A nanobody against the competence protein ComFB

The starting design was a nanobody modelled against a largely helical surface of ComFB from a Gemmatimonadota bacterium. All statements about binding here rest on predicted structures, and nothing was measured. Residues are numbered sequentially along each chain, with no antibody numbering scheme.

Target sequence: MDRRIPRRALHGHHGLDLHGRPARAGAGEGEGGGARRRGVTNVTFEVVQREYAKLRPQLPRFCGCETCRGDVLVFALNRLAPNYVSTPQGEVLVELRLDSDQEKAKLDVALLEGFRKVGLAPRCGARPVQLM

Starting nanobody: QVQLVESGGGLVQAGGSLRLSCAASGRTDDNYLFGWFRQAPGKEREFVAAIFWIVGLTYYADSVKGRFTISRDNAKNTVYLQMNSLKPEDTAVYYCAAFDLAAFTFDASDADYWGQGTQVTVSS

Predicted complex (target, then binder):
Amino acid sequence: MDRRIPRRALHGHHGLDLHGRPARAGAGEGEGGGARRRGVTNVTFEVVQREYAKLRPQLPRFCGCETCRGDVLVFALNRLAPNYVSTPQGEVLVELRLDSDQEKAKLDVALLEGFRKVGLAPRCGARPVQLM
Amino acid sequence: QVQLVESGGGLVQAGGSLRLSCAASGRTDDNYLFGWFRQAPGKEREFVAAIFWIVGLTYYADSVKGRFTISRDNAKNTVYLQMNSLKPEDTAVYYCAAFDLAAFTFDASDADYWGQGTQVTVSS
């Protein structure tokens, strides 16, 4: 009969931080997307999620389930440079830089291509669609 | 295959306005971004403005932001460039371009289709 086992090993049994310590920052571990872990945030991830939410209602044919959302986000994030920051001031500065038309266009292209590719072959089993 | 036809160019005094049109035909899907580029004598084509066909998101070169407005009319399959507060530096041949969605980089070399261009001349 199986019992639940505490998850003690995730906190540093194999990893080192930038200072060679065995502890690991929570960034990239399996807790909520966008949540800050030990003061490190990927601003690209935050901006992509926000832009997804802005674009999704404009694409009524797209499935929009959590599987399809995740697939679009993964598609876009893997085609965009990450922007890690450790302070709120750093977060503001990166957000200002990403607010240029050139950076907005890169982000929007990555997301819209993700919507297109996922829409043509949804993993959730929804009917394939062209976006318009 | 997409065909692009520009119109609306001409001669105008500094401070004046012009509206360019780009009629797009032959489009078979919504995966294009449409844009305007311009080329002054002896210079490279430079990005002016772009719009996604699927959604109404727009992008502008810094030199025209606040003066130019790109728009579209889905019923007419037409993209517009409203140019206000024109300066002699805006004198150029203006080209409409279409990009496959994944290819857009503000770089003219990535455009899939071009119109033949329309001359805009701004006198001082």

The nanobody's CDR2 and CDR3 loops lay along the target helix running from D101 to E113. At one end, binder Y59 and F106 packed around target A105, while the framework held target D101 through the Y60 backbone and a K65 salt bridge. Further along, binder F52, V55 and L101 gathered around target L112, and binder D30 and I54 met the target's terminal M132. Each trial made substitutions in the best design so far, the parent sequence, and was compared with it.

The first trial combined Y59→G in CDR2 with A102→D in CDR3 and was predicted to weaken binding greatly. No reliable pose emerged. Binder Y59 had packed against target D101, K104, A105 and D108 and hydrogen-bonded to D108, all beyond the reach of glycine. The aspartate also put negative charge where alanine had touched target E113. Either could have been responsible.

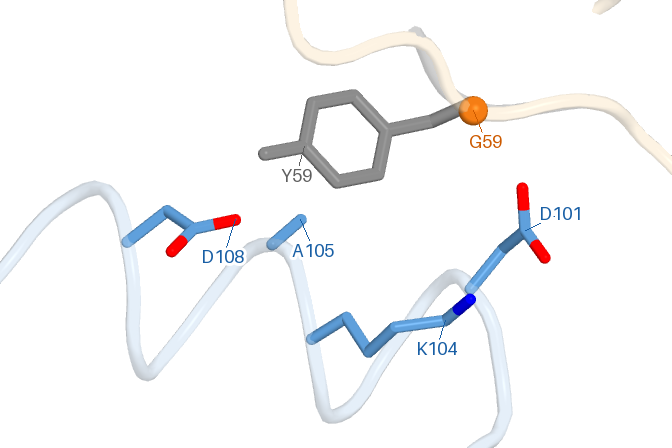
Y59→G laid onto the parent's pose near target D101, K104, A105 and D108, with the old side chain gray, the new orange and target residues blue. Throughout, dashed lines are the polar contacts of just the one model drawn; the description keeps to bonds found in a majority of the models.

With Y59→F and F104→Y, the modelled interface deteriorated sharply, again leaving no dependable pose. One substitution removed the hydroxyl suited to bonding with target D108. The other added a hydroxyl to a CDR3 ring that had rested on nonpolar target A105 and V109.

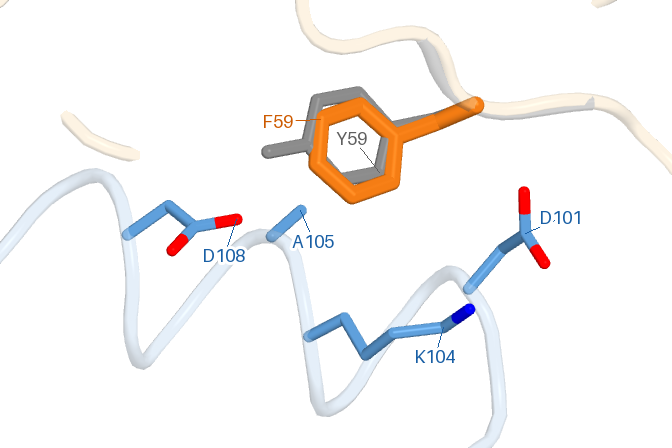
Y59→F laid onto the parent's pose, with target D101, K104, A105 and D108.

Pairing F52→H with F106→K was expected to reduce affinity. In CDR2, histidine only grazed target L112, where phenylalanine had covered D108, V109 and L112. In CDR3, lysine formed a salt bridge with target D101 but gave up the ring's packing on Q102 and A105. The new charge pair apparently could not repay the lost packing.

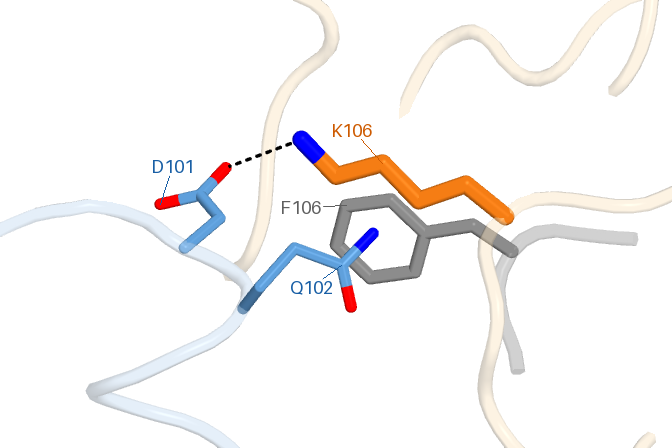
F106→K near target D101 and Q102, with the old binder laid onto the new pose.

A102→S alone brought a predicted loss. Alanine had packed against target E113, whereas the more polar serine scarcely reached it, the only evident difference in contacts.

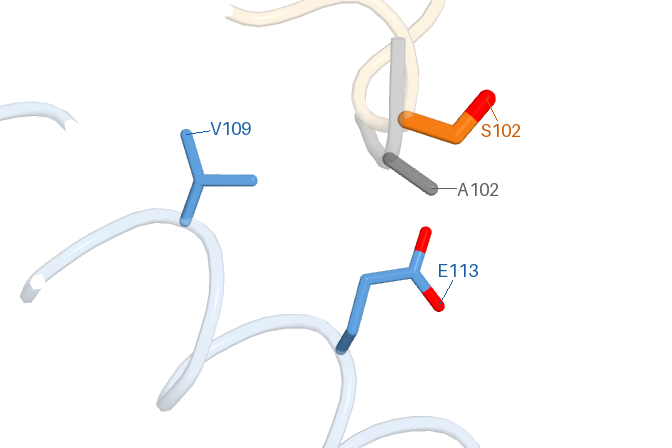
A102→S beside target V109 and E113.

The single substitution F106→H was predicted to weaken binding severely, and the complex could not be placed with confidence. Phenylalanine had lain across target D101, Q102 and A105. Histidine is also flat but smaller and more polar, which suggests that this site depended on a hydrophobic ring.

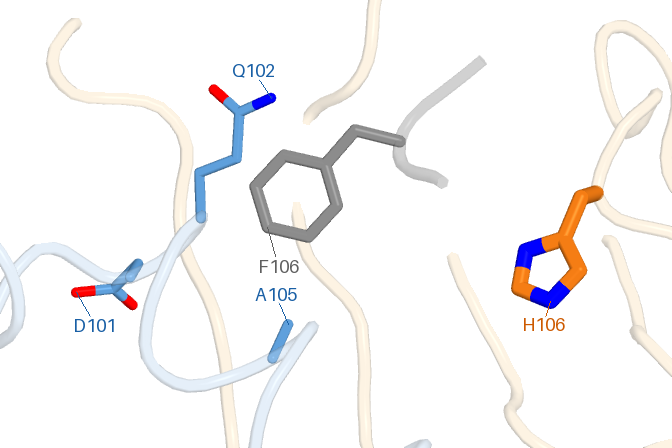
F106→H laid onto the parent's pose, with target D101, Q102 and A105.

F52→I was expected to enhance affinity, and it entered the parent sequence. Isoleucine kept the contact with target L112 and let go of D108 and V109, while neighbouring binder I54 gained target L59. A compact aliphatic side chain may have let CDR2 settle more comfortably against these leucines.

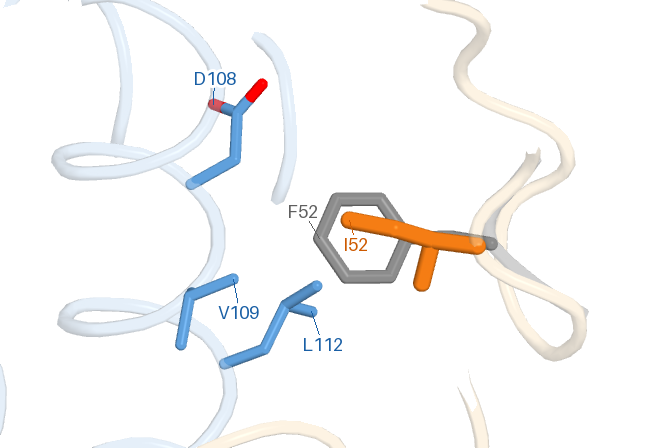
F52→I with target D108, V109 and L112.

The next trial, T58→K with L101→R, gave a predicted loss. Lysine, like the threonine before it, only brushed target D101. Binder L101 had packed on target V109 and L112, but arginine moved to E113 and R116. Trading hydrophobic contact for a position near the like-charged R116 was a plausible cost.

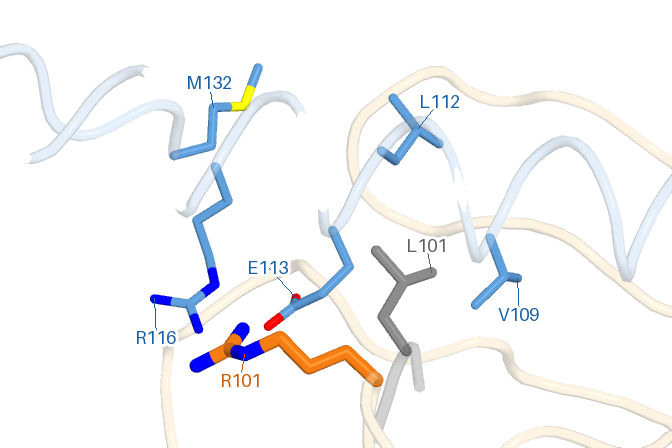
L101→R among target V109, L112, E113, R116 and M132.

S109→A left predicted binding essentially unchanged and was not kept. Neither side chain at this CDR3 position made lasting contact with the target.

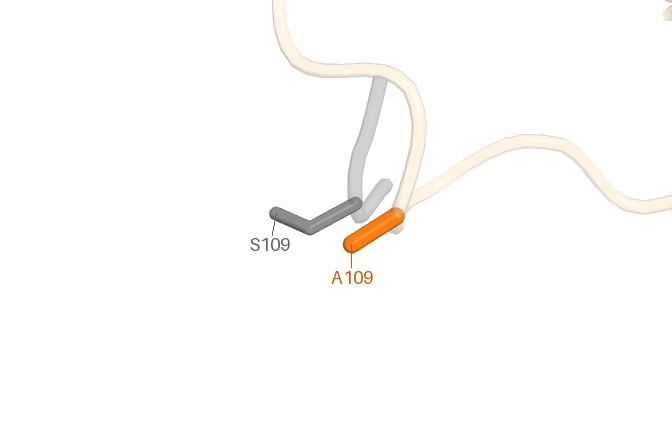
Binder S109→A, with no target residue close enough to draw.

When V55→L, T58→H, L101→Y and F106→Y were made together, the modelled interface deteriorated markedly. Binder L55 kept target L112 but lost Q58, and H58 remained peripheral. Binder Y101 exchanged target V109 for E113, to which it hydrogen-bonded. Binder Y106 held none of the phenylalanine's contacts, consistent with that site disfavouring polar groups, although the blame could not be assigned to one substitution.

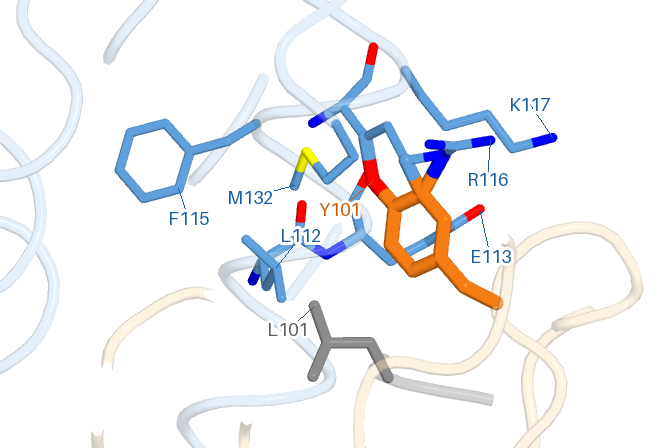
L101→Y near target L112, E113, F115, R116, K117 and M132, with the old binder laid onto the new pose.

The combination D29→L, V55→L, A102→S and S109→A was predicted to strengthen binding, and all four were carried forward. Binder L55 packed on target Q58 and L59, where valine had met Q58 and L112. Binder S102 barely reached target E113, and positions 29 and 109 had no stable contacts. Elsewhere, binder F104 gained target F75 and R79, and framework F47 gained Q102. A102→S had been unfavourable alone and S109→A neutral, which pointed to the two leucines or to a joint effect.

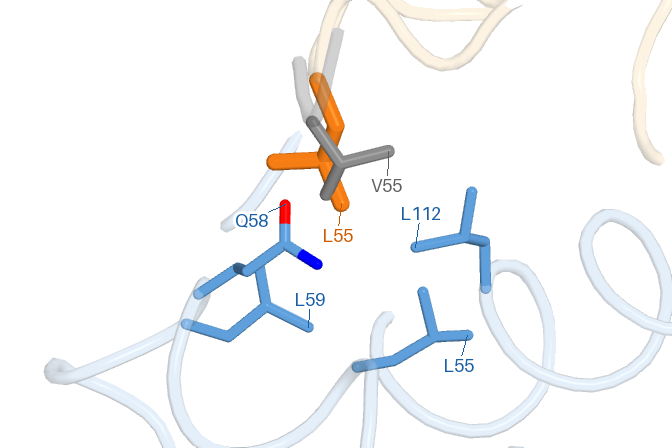
Binder V55→L with target L55, Q58, L59 and L112.

A large predicted loss followed N31→L with Y59→R, and no credible pose remained. Binder N31 in CDR1 had only skimmed target M132, so Y59 had far more to lose. Arginine could in principle pair with target D101 or D108, but it lacks the tyrosine ring and would lie near target K104.

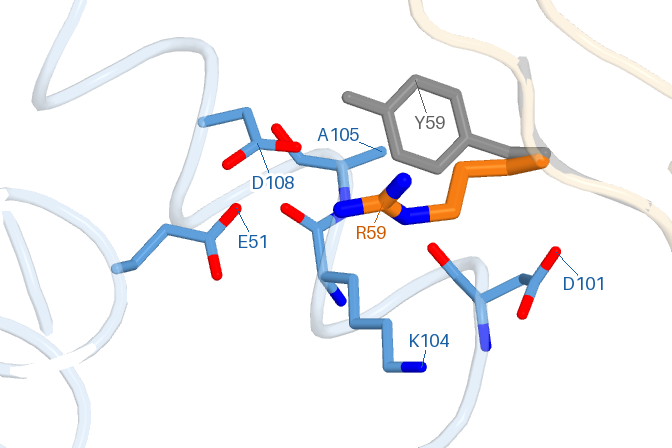
Y59→R laid onto the parent's pose, with target E51, D101, K104, A105 and D108.

L55→F, L57→F, Y59→H and F104→Y together were expected to reduce affinity drastically. The pose again became uncertain. Bulkier rings replaced the binder leucines that had met target Q58, L59 and D108, histidine shortened the reach of position 59, and a hydroxyl was added to the ring beside target F75 and R79. Their separate effects were unresolved.

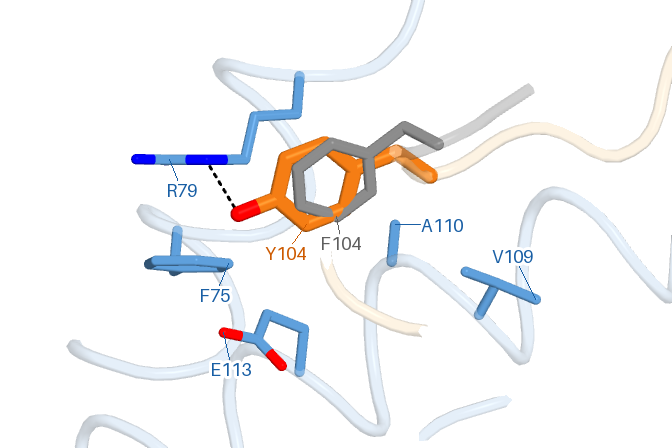
F104→Y with target F75, R79, V109, A110 and E113.

The set L29→F, N31→D, I54→L and F106→Q was predicted to weaken binding substantially. The nanobody shifted on the target. Binder F29 made no steady contact, and D31 packed on target M132 as L54 loosened from it. Glutamine abandoned target A105 and merely grazed R79, while binder F104 lost target F75, R79 and E113. Removing the hydrophobic ring at 106 may have unseated CDR3.

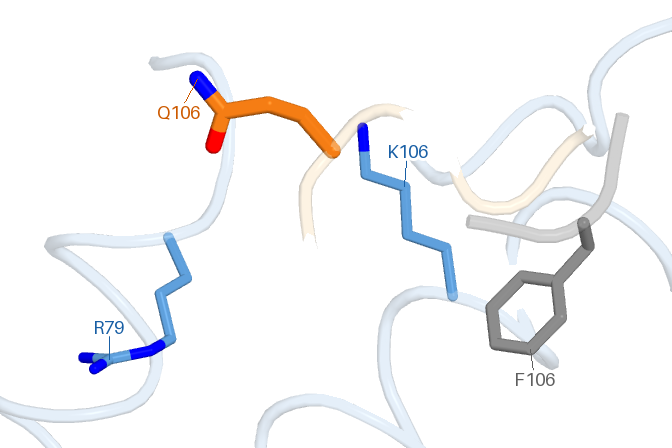
F106→Q near target R79 and K106, with the old binder laid onto the new pose.

On its own, N31→D made no appreciable difference to expected affinity and was set aside. A glancing contact with target M132 gave way to an equally faint one with R116. This substitution was therefore unlikely to explain the preceding loss.

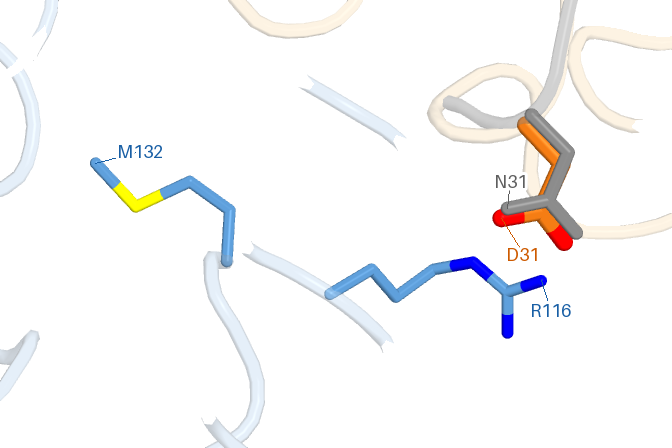
N31→D near target R116 and M132.

Reverting one position with L29→D produced a predicted loss. Neither residue steadily touched the target, yet binder F104 lost target F75 and E113. Leucine thus mattered in this parent sequence, perhaps through the conformation of the loops, although direct contacts did not explain it.

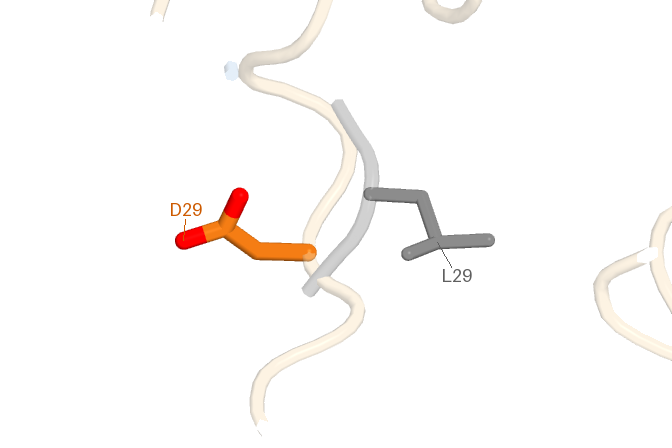
Binder L29→D, with no target residue close enough to draw.

With L57→R and S102→E, the modelled interface deteriorated. Arginine formed salt bridges with target E51 and D108, where leucine had simply packed on D108. Glutamate paired with target R116 but also sat close to the like-charged E113, and binder F104 lost target F75 and E113. Repulsion and the cost of stripping water from charged groups may have outweighed the new pairs.

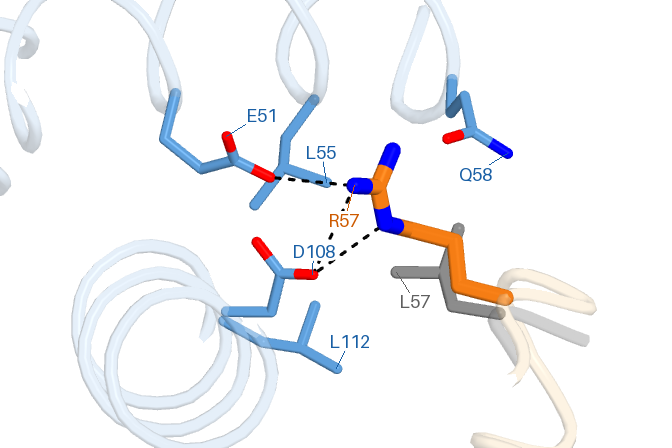
L57→R with target E51, L55, Q58, D108 and L112.

A103→K brought neither a predicted gain nor a loss, and the parent sequence stood. This CDR3 position stayed clear of the target with either side chain.

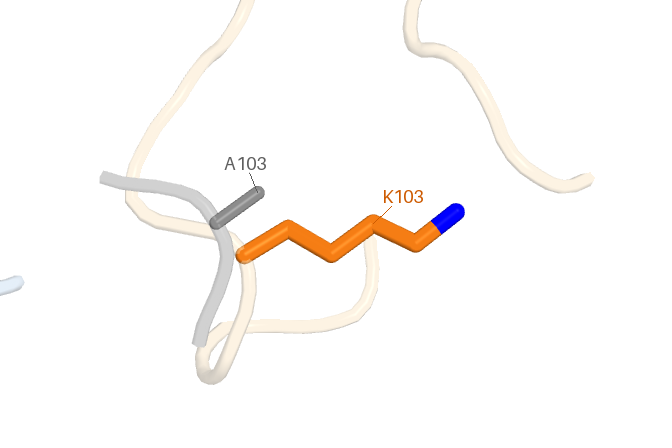
Binder A103→K, with no target residue close enough to draw.

L33→A in CDR1 with T105→S in CDR3 yielded a predicted gain, and both were kept. Binder L33 had barely touched target V109, and neither new residue made steady contact. Around them, binder L57 gained target L55, binder L101 moved from target V109 to L112, and binder S102 packed on target E113, while the contacts with target F75 and between binder F47 and target Q102 lapsed. The smaller side chains may have given the loops room to adjust, but neither was tested alone.

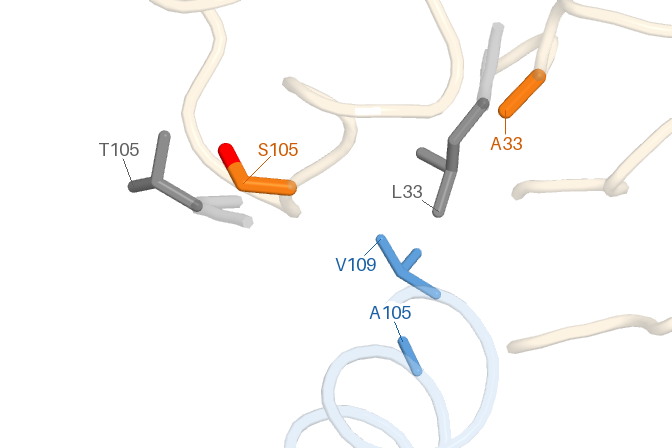
Binder L33→A and T105→S, with target A105 and V109.

That variant was the best overall, with a confidently modelled interface and far stronger predicted binding than the start. It carried D29→L, L33→A, F52→I, V55→L, A102→S, T105→S and S109→A.

Final nanobody: QVQLVESGGGLVQAGGSLRLSCAASGRTLDNYAFGWFRQAPGKEREFVAAIIWILGLTYYADSVKGRFTISRDNAKNTVYLQMNSLKPEDTAVYYCAAFDLSAFSFDAADADYWGQGTQVTVSS

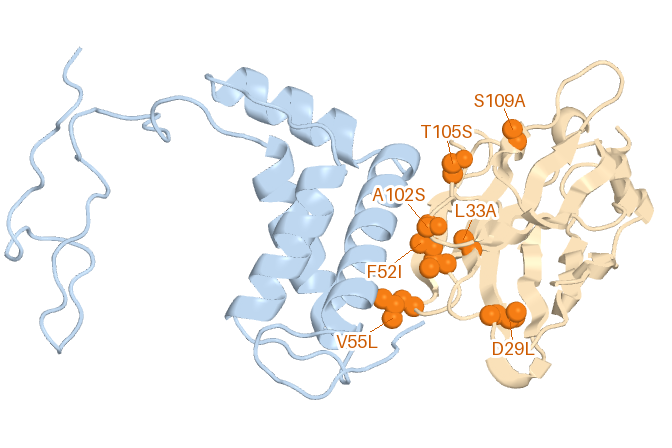
The whole final complex, with the target pale blue, the binder pale orange and side chains that differ from the start as orange spheres.

For this target, the predictions favoured two aromatic anchors around target A105. One was binder F106, where every more polar replacement accompanied a loss, including histidine alone. The other was binder Y59, hydrogen-bonded to target D108. Every variant lacking it lost a reliable pose, although it was never changed alone. Beside these, binder Y60 and K65 held target D101, and F104 covered target V109.

Across the rest of the site, the predictions favoured aliphatic side chains: binder I52 and L101 on target L112, binder L55 and L57 on the target's L55, Q58 and L59, and binder I54 on target M132. Away from direct contact, they preferred leucine to aspartate at binder position 29, and the smaller pair A33 and S105. They disfavoured exchanging hydrophobic packing for charged groups, even where salt bridges formed, and variants that placed a like charge beside target E113 or R116.